Biochemist: The target is a two-component response regulator protein from Pirellulaceae.

Target sequence: MQSLHVLVIEDDVDFANTLEMTLRASHHHVTVTHNWLSVMAKLRTDDFDLIVADVETPTGNGLTALEFLNQDDAVAKIEKVFVTGRDDAETMRRCREMNAAYLHKTPRVFAELDEFVRSICNTPARVHA

Starting antibody Fv, numbered sequentially along each chain: VH: QVQLQESGPGLVAPSQSLSITCTVSGFSLTDAIVNWVRQPPGKGLEWLGMIDEDGNTLYNSALKSRLSISKDNSKSQVFLKMNSLHTDDTARYYCARTEKWGLQYWGQGTTVTVSS VL: DIVLTQSPASLSASVGETVTITCRASGNIYDDLAWYQQKQGKSPQLLVYYASRLADGVPSRFSGSGSGTQYSLKINSLQPDDFGSYYCQHVFPPVTFGGGTKLEIK

This is the structural model for those sequences.
């Protein structure tokens, strides 16, 4: 199984720990952050295959943050999934426009995340635009 | 009972440096994001910068060449340094903790006057 | 950098009136907006975050609304304790504040 380097941003420590445990059980390398300033710092120093992001964070809307950061092509190429309690149409639209997956925070979300990550690991090279 | 308290020099001459200490209690700096905000007399609020749990910083772009924010987790202190002071830097300086996507907890502020 | 323009700069009103203060952003800020109250000689206090959510302990007569580039703070049935200055803030770094609105008793 391919091991991914995953960057998690989630301000709820217990939820972040569960996300980390879920991903590490599938043998991924996980870096956990709790705000977008930390994300920007990690992106400057490390390479990541996937960003798992909450929309609501202490330093702003995660969709706004990634829309801004995606102006850097290196960041734009990283796969993204939003795991959020928000379910409004604008949130879902913004995820789609950025080509990010959307997972609603339900009791099933950890299984859904694991399934999404497996789909990334099993996909050969992405189709060129 | 989250508390923040600023301590500064009061009066500083132009061209010198300003150092302000924010002493916090009721929380750990390893779990917090602290901001610096100033307010010139009779004017609005101006964000100066922030420092996160791990010591990462971000500054107001107009001021970043003169600003430095650091902290000492073991002393529960956050530090603001500003170099090359002008009389326009006269203000009340606040530290504030980010919570719930806003600045929930503020210190009382400390007034710094830049005058020759 | 986002510029926030508040209006009006000052406003006079009587106890019991309803007032609305506006904040216009120079670009779309996607509800990343907070509102603060500052009474004379005091530190600012958070009223609203994410454009429309009340901070803990804030009375329900305060409400935030808006989207995109246009945001408002509404204060229903003004109380004597509501007079002071109000600031909007774009919370995504780098952080910016609006110029403020002074609400005075008529």
């Amino acid at each position: 199984m391919q091991s991914l380097h995953v960057l998690v941003i989630e301000d709820d420590v217990d939820f972040a720990n569960t996300l980390e445990m879920t991903l590490r059980a599938s043998h991924h390398h996980v870096t956990v952050t709790h705000n977008w300033l930390s994300v920007m710092a990690k992106l400057r120093t490390d390479d990541f295959d996937l960003i798992v992001a909450d929309v609501e964070t202490p330093t702003g809307n995660g969709l706004t943050a990634l829309e801004f950061l995606n102006q850097d092509d290196a960041v734009a190429k990283i796969e993204k999934v939003f795991v959020t309690g928000r379910d409004d149409a604008e949130t879902m639209r913004r995820c789609r426009e950025m080509n990010a997956a959307y997972l609603h925070k339900t009791p099933r979300v950890f299984a859904e995340l694991d399934e999404f990550v497996r789909s990334i690991c099993n996909t050969p090279a992405r189709v060129h635009a | 009972q989250v508390q923040l308290q600023e301590s500064g020099p009061g009066l500083v001459a132009p061209s010198q440096s300003l150092s302000i200490t924010c002493t916090v209690s009721g929380f750990s700096l390893t779990d917090a994001i602290v901001n610096w905000v100033r307010q010139p007399p009779g004017k609005g609020l101006e964000w100066l910068g922030m420092i996160d749990e791990d010591g990462n910083t971000l500054y107001n772009s107009a001021l970043k060449s003169r600003l430095s924010i650091s902290k000492d987790n073991s002393k529960s202190q956050v530090f603001l340094k500003m170099n090359s002071l002008h009389t326009d830097d006269t203000a009340r300086y606040y530290c504030a903790r980010t919570e719930k996507w806003g600045l929930q907890y503020w210190g009382q502020g400390t007034t710094v006057t830049v005058s020759s | 950098d986002i510029v926030l323009t508040q209006s009006p700069a000052s406003l006079s009103a009587s106890v019991g009136e309803t007032v609305t203060i506006t904040c216009r952003a120079s670009g779309n800020i996607y509800d990343d907006l907070a509102w603060y109250q500052q009474k004379q000689g005091k530190s600012p206090q958070l009223l609203v975050y994410y454009a429309s959510r009340l901070a803990d302990g804030v009375p329900s007569r305060f409400s935030g609304s808006g989207s995109g580039t246009q945001y408002s703070l509404k204060i229903n049935s003004l109380q004597p304790d509501d007079f002071g200055s109000y600031y909007c803030q774009h919370v995504f770094p780098p952080v910016t504040f609006g110029g403020g609105t002074k609400l005075e008793i008529k």

Structural biologist: All the structures and effects here are model predictions, untested by experiment.

Biochemist: Would VL D32S, Y50L, R53E and P93F together hurt how the starting design sticks to the target?

Structural biologist: Yes, they're predicted to hurt badly, leaving no reliable pose. Originally, VL D32 hydrogen-bonds to target T64 and the N61 backbone, VL Y50 to the T57 backbone, and VL R53 pairs with E56. VL P93 only grazes target T59. Charge reversal beside E56 could be costly, but the four effects can't be separated.

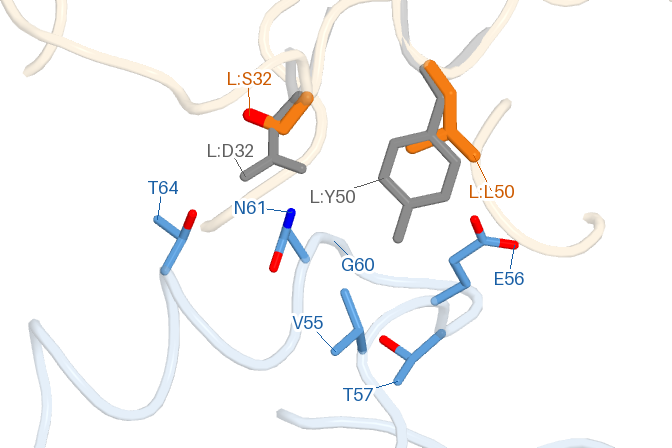
VL Y50L and D32S overlaid on the reference pose near target E56, T57, N61 and T64, with old side chains gray, new ones orange and target residues blue. These views use one predicted model apiece and draw its polar contacts as dashes; the text counts only contacts that most of the models share.

Biochemist: Is binding diminished in the VL V91I candidate?

Structural biologist: No, it is predicted to be about the same. This CDR-L3 valine brushes target T59 and G60. Isoleucine, one carbon larger, rests against G60 without apparent benefit, so the starting design remains the reference.

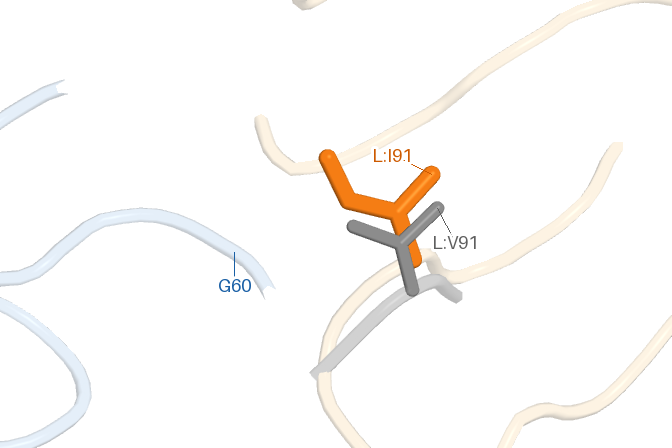
VL V91I beside target G60.

Biochemist: Characterise the effect of VL R53Y on binding.

Structural biologist: Unfavourable: predicted binding suffers greatly, and the placement becomes uncertain. The CDR-L2 arginine forms a salt bridge with target E56, which neutral tyrosine cannot replace. That pairing seems to outweigh any repulsion from nearby target R86.

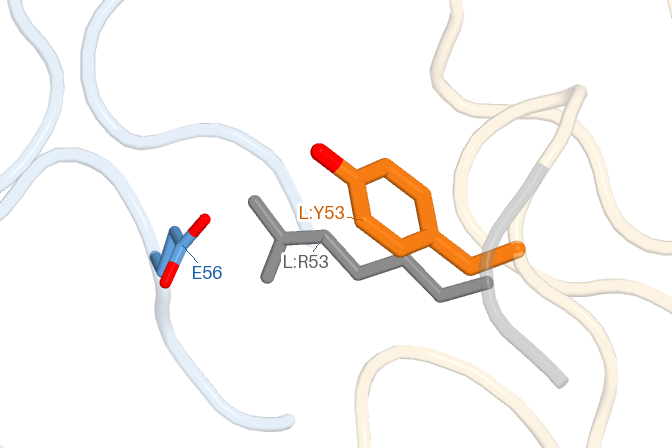
VL R53Y beside target E56.

Biochemist: How would VH N56D change the interaction?

Structural biologist: It would weaken it sharply in the model, which finds no convincing pose. The asparagine lies against target L37. Aspartate has a similar shape but adds charge to a CDR-H2 already carrying D52, E53 and D54, so crowding of acids may be the problem.

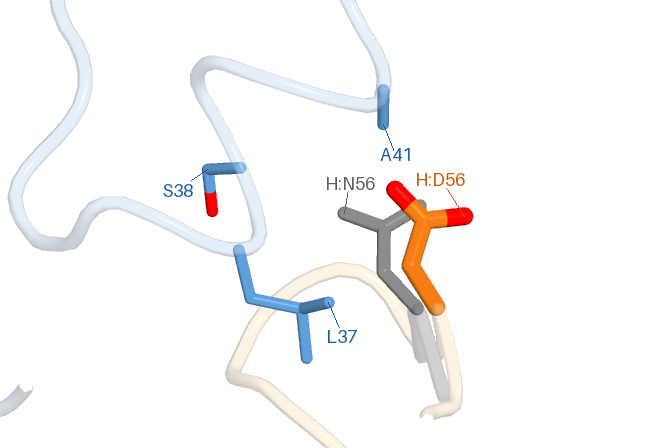
VH N56D overlaid on the reference pose near target L37, S38 and A41.

Biochemist: Does VL Y50L alone strengthen the binder's hold?

Structural biologist: No, predicted binding gets far weaker, with no dependable pose. Tyrosine sits against target E56 and hydrogen-bonds to the T57 backbone. Leucine has neither the broad ring nor the hydroxyl, and either loss could matter.

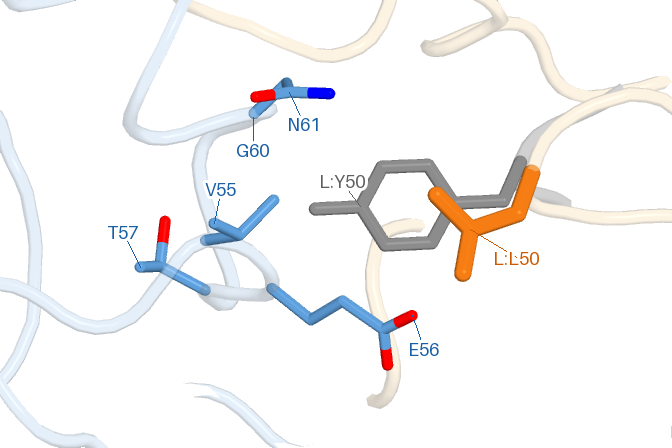
VL Y50L overlaid on the reference pose near target E56 and T57.

Biochemist: Would VH I33M hurt binding?

Structural biologist: Yes, it's predicted to hurt. The CDR-H1 isoleucine contacts target N35, while methionine also reaches L37 and T59. VH D52 gains contact with N35 and a hydrogen bond to the S38 backbone too. These additions don't explain the decline, though immobilising flexible methionine may carry a cost.

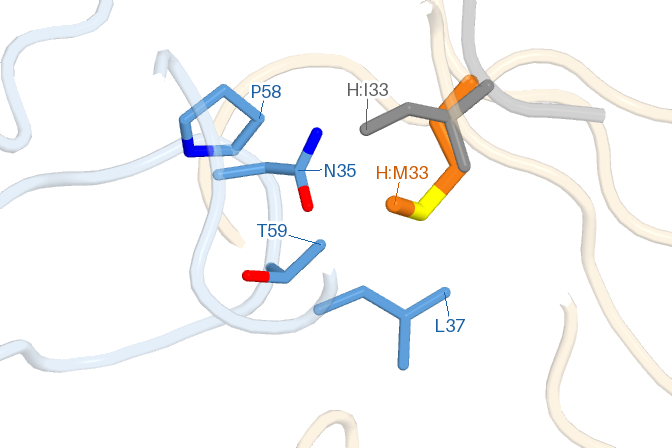
VH I33M among target N35, L37, P58 and T59.

Biochemist: Is binding diminished with VH D52R?

Structural biologist: Yes, greatly diminished in the prediction, and no pose is trustworthy. The short aspartate nestles against target L37 and hydrogen-bonds to S38. Arginine is much longer and oppositely charged, and probably cannot fit the same arrangement.

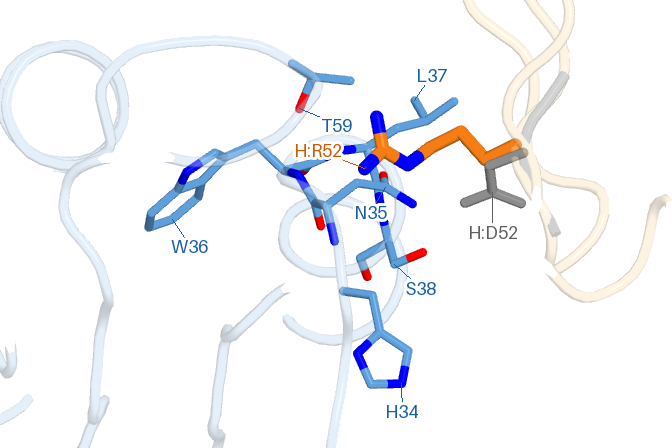
VH D52R overlaid on the reference pose near target N35, L37 and S38.

Biochemist: Characterise the effect of VH D54N and N56H with VL Y30H and Y50F.

Structural biologist: Very unfavourable: predicted binding suffers and the pose is unresolved. In the reference, VH D54 skims target S38, VH N56 meets L37, and VL Y30 leans on R94. Phenylalanine at VL 50 keeps the ring but cannot hydrogen-bond to the target T57 backbone. That is one possible cause among several.

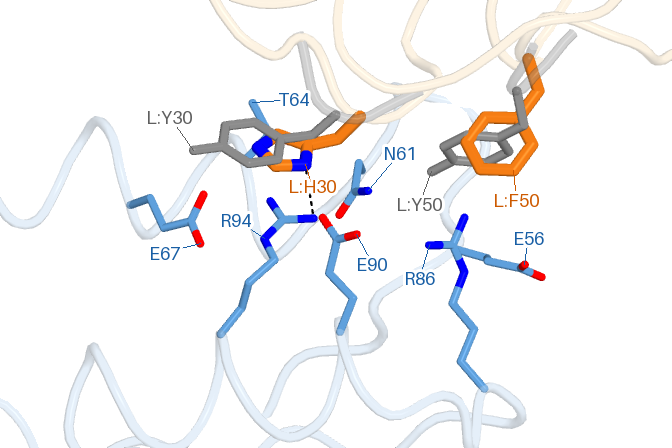
VL Y30H and Y50F near target E56, E90 and R94.

Biochemist: How would VH I33G and N56M with VL Y50W and F92Y change the interaction?

Structural biologist: They are expected to weaken it severely, leaving no credible placement. Glycine removes the side chain touching target N35, methionine replaces an amide beside L37, and tryptophan enlarges the ring at E56. VL F92, which contacts target A65 and F68, gains a hydroxyl that may suit those nonpolar neighbours poorly. No single mutation can be blamed.

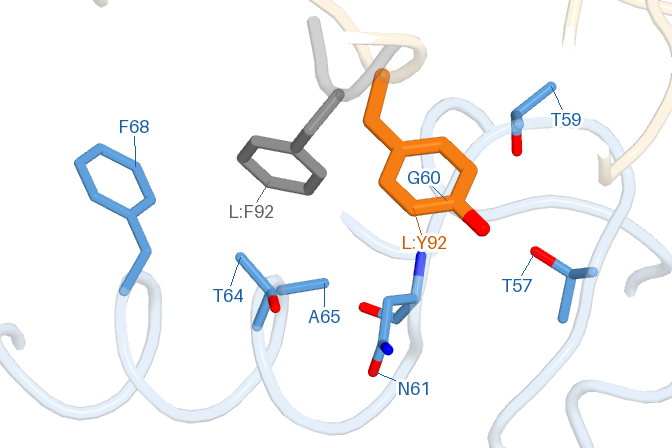
VL F92Y near target T64, A65 and F68.

Biochemist: Does VL R53P strengthen the hold?

Structural biologist: No, predicted binding gets weaker. Proline makes no lasting target contact, so the E56 salt bridge is gone. Tyrosine also fares poorly here, suggesting that the positive charge matters, though the contacts don't show why proline costs less.

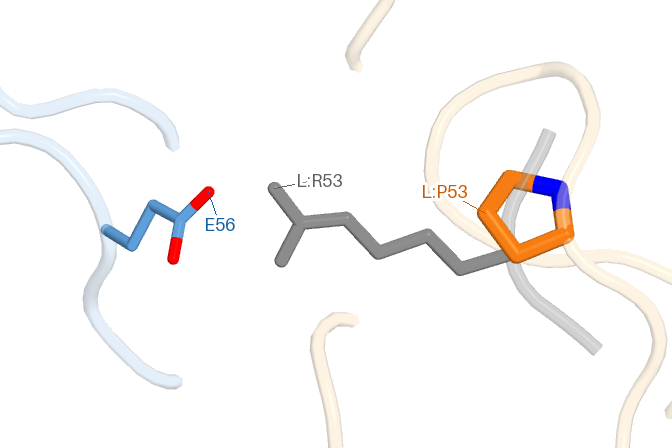
VL R53P beside target E56.

Biochemist: Would VH D54E hurt binding?

Structural biologist: No, the model says it should help, actually. Aspartate just reaches target S38, whereas the longer glutamate also approaches K42. The opposite charges may attract, although the contact is light and no salt bridge appears. VL Y30 also gains contact with target E90. This candidate becomes the reference.

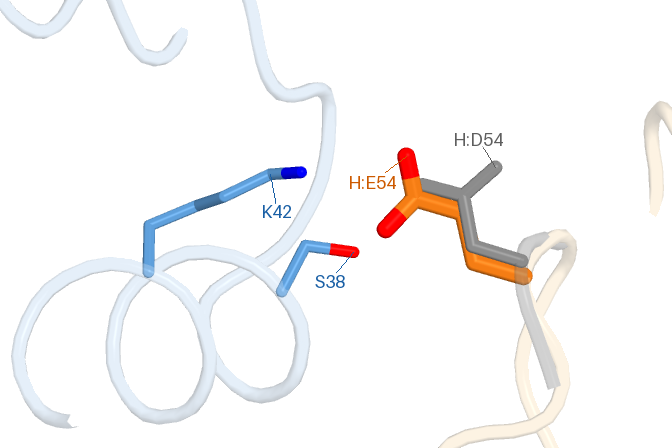
VH D54E near target S38 and K42.

Biochemist: Is binding diminished when VH M50A, N56Y and K100V and VL Y50L are added to that reference?

Structural biologist: Yes, predicted binding is heavily diminished, with no settled pose. Alanine strips away most of the methionine lying against target L37. VH N56 only brushes target L37, S38 and A41, and VH K100 grazes T57 and P58. VL Y50L, previously damaging alone, might suffice to explain the result.

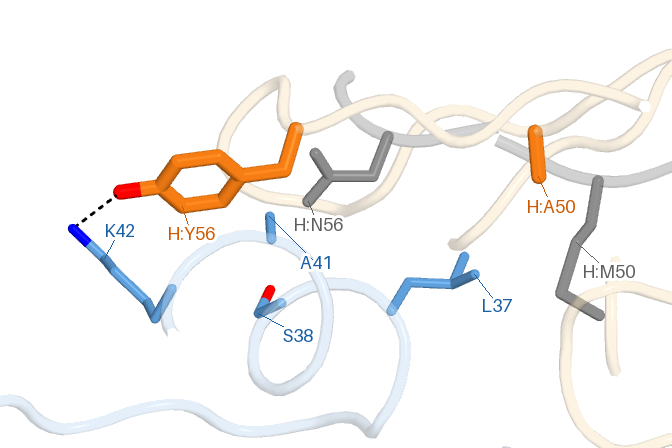
VH N56Y and M50A near target L37, S38, A41 and K42.

Biochemist: Characterise the effect of VH L58F and T98H with VL D32S and F92K.

Structural biologist: Unfavourable: predicted binding suffers greatly and the placement is unclear. The VH mutations put rings where smaller side chains meet target L37 and P58. Serine shortens VL D32, which hydrogen-bonds to the target N61 backbone, and lysine brings charge where VL F92 now covers G60, T64 and A65. Any of these could contribute.

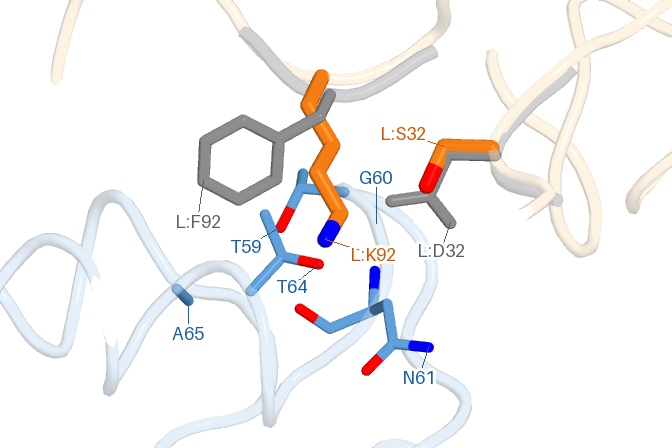
VL F92K and D32S overlaid on the reference pose near target G60, N61, T64 and A65.

Biochemist: How would VH D52N with VL Y30W, D32E and F92Y change the interaction?

Structural biologist: They would weaken it greatly, by prediction, and no pose is secure. VH D52 hydrogen-bonds to target N35 and S38, which asparagine could also do. All three VL side chains grow: position 30 against target E90 and R94, 32 against G60 and N61, and 92 against G60, T64 and A65. Crowding is plausible but unproven.

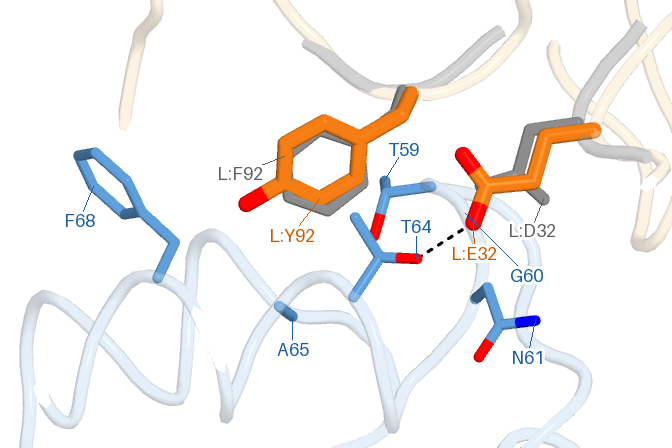
VL F92Y and D32E near target G60, N61, T64 and A65.

Biochemist: Do VH D52N, N56D, T98L and W101N together strengthen the hold?

Structural biologist: Yes, they strengthen predicted binding, and this becomes the reference. VH N52 keeps the hydrogen bonds to target N35 and S38 and the L37 contact, and fits more closely against N35. VH D56, like its predecessor, only skims target L37, S38 and A41.

In CDR-H3, leucine replaces threonine against target P58, a reasonable nonpolar match. VH N101 gives up tryptophan's packing on target E56 and T57 but retains the T57 backbone hydrogen bond. Elsewhere, VH E54 gains a hydrogen bond to target S38, and VL R53 is no longer close to R86.

No mutation earns the credit individually. VH N56D is damaging alone in the starting design, so context evidently matters: perhaps neutralising VH D52 makes room for another acid.

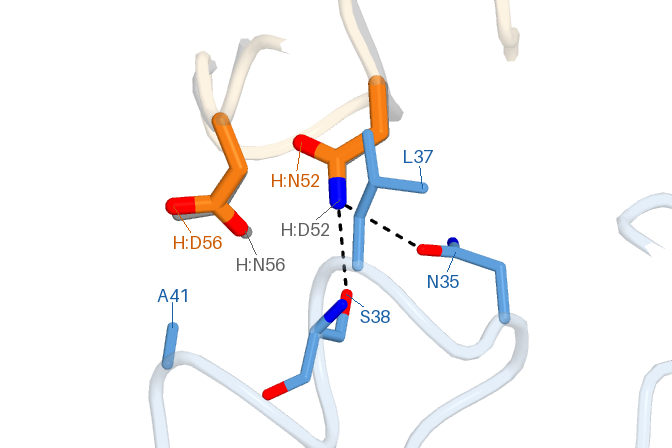
VH D52N and N56D near target N35, L37, S38 and A41.

Biochemist: Would VL V91I hurt binding in this reference?

Structural biologist: No, the model suggests no real effect. Isoleucine turns a glancing contact with target T59 into a closer one, again without apparent gain, so valine stays.

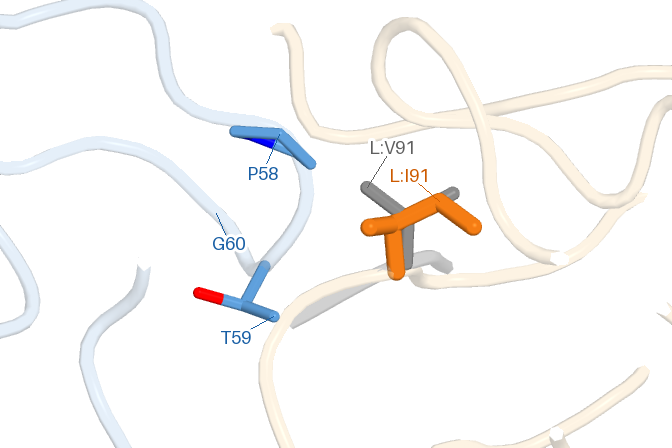
VL V91I near target P58, T59 and G60.

Biochemist: Which design is best overall?

Structural biologist: The one with VH D52N, D54E, N56D, T98L and W101N, and an unchanged VL. It is predicted to bind far better than the start, with a confidently modelled interface.

Final sequence: VH: QVQLQESGPGLVAPSQSLSITCTVSGFSLTDAIVNWVRQPPGKGLEWLGMINEEGDTLYNSALKSRLSISKDNSKSQVFLKMNSLHTDDTARYYCARLEKNGLQYWGQGTTVTVSS VL: DIVLTQSPASLSASVGETVTITCRASGNIYDDLAWYQQKQGKSPQLLVYYASRLADGVPSRFSGSGSGTQYSLKINSLQPDDFGSYYCQHVFPPVTFGGGTKLEIK

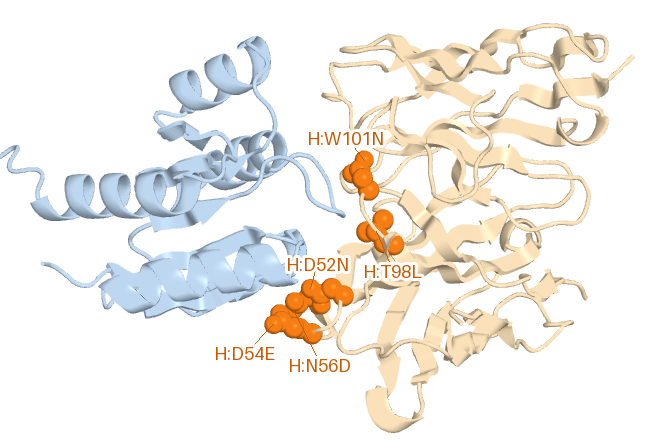
The final complex, with the target pale blue, the binder pale orange and side chains differing from the start as orange spheres.

Biochemist: What does this target want from a binder?

Structural biologist: Around target N35, L37 and S38, the predictions favour hydrogen-bonding side chains at VH 52, 53 and 54, here asparagine and two glutamates, with nonpolar support from VH I33, M50 and L58. Along the target's E56 to N61 loop, they favour VL R53 for the salt bridge, VH L98 against P58, and backbone hydrogen bonds from VL Y50, VL D32 and VH N101. VL F92 covers target G60, T64 and A65, VL Y30 lies against E90 and R94, and VL D31 pairs with R86. Several of these positions are never varied alone, so their preferences are tentative.

The predictions argue against losing the charge at VL 53, leucine at VL 50, arginine at VH 52, methionine at VH 33, and adding aspartate at VH 56 to the starting loop by itself. They favour well-placed polar partners and modest nonpolar packing, since extra contact alone brings no dependable gain.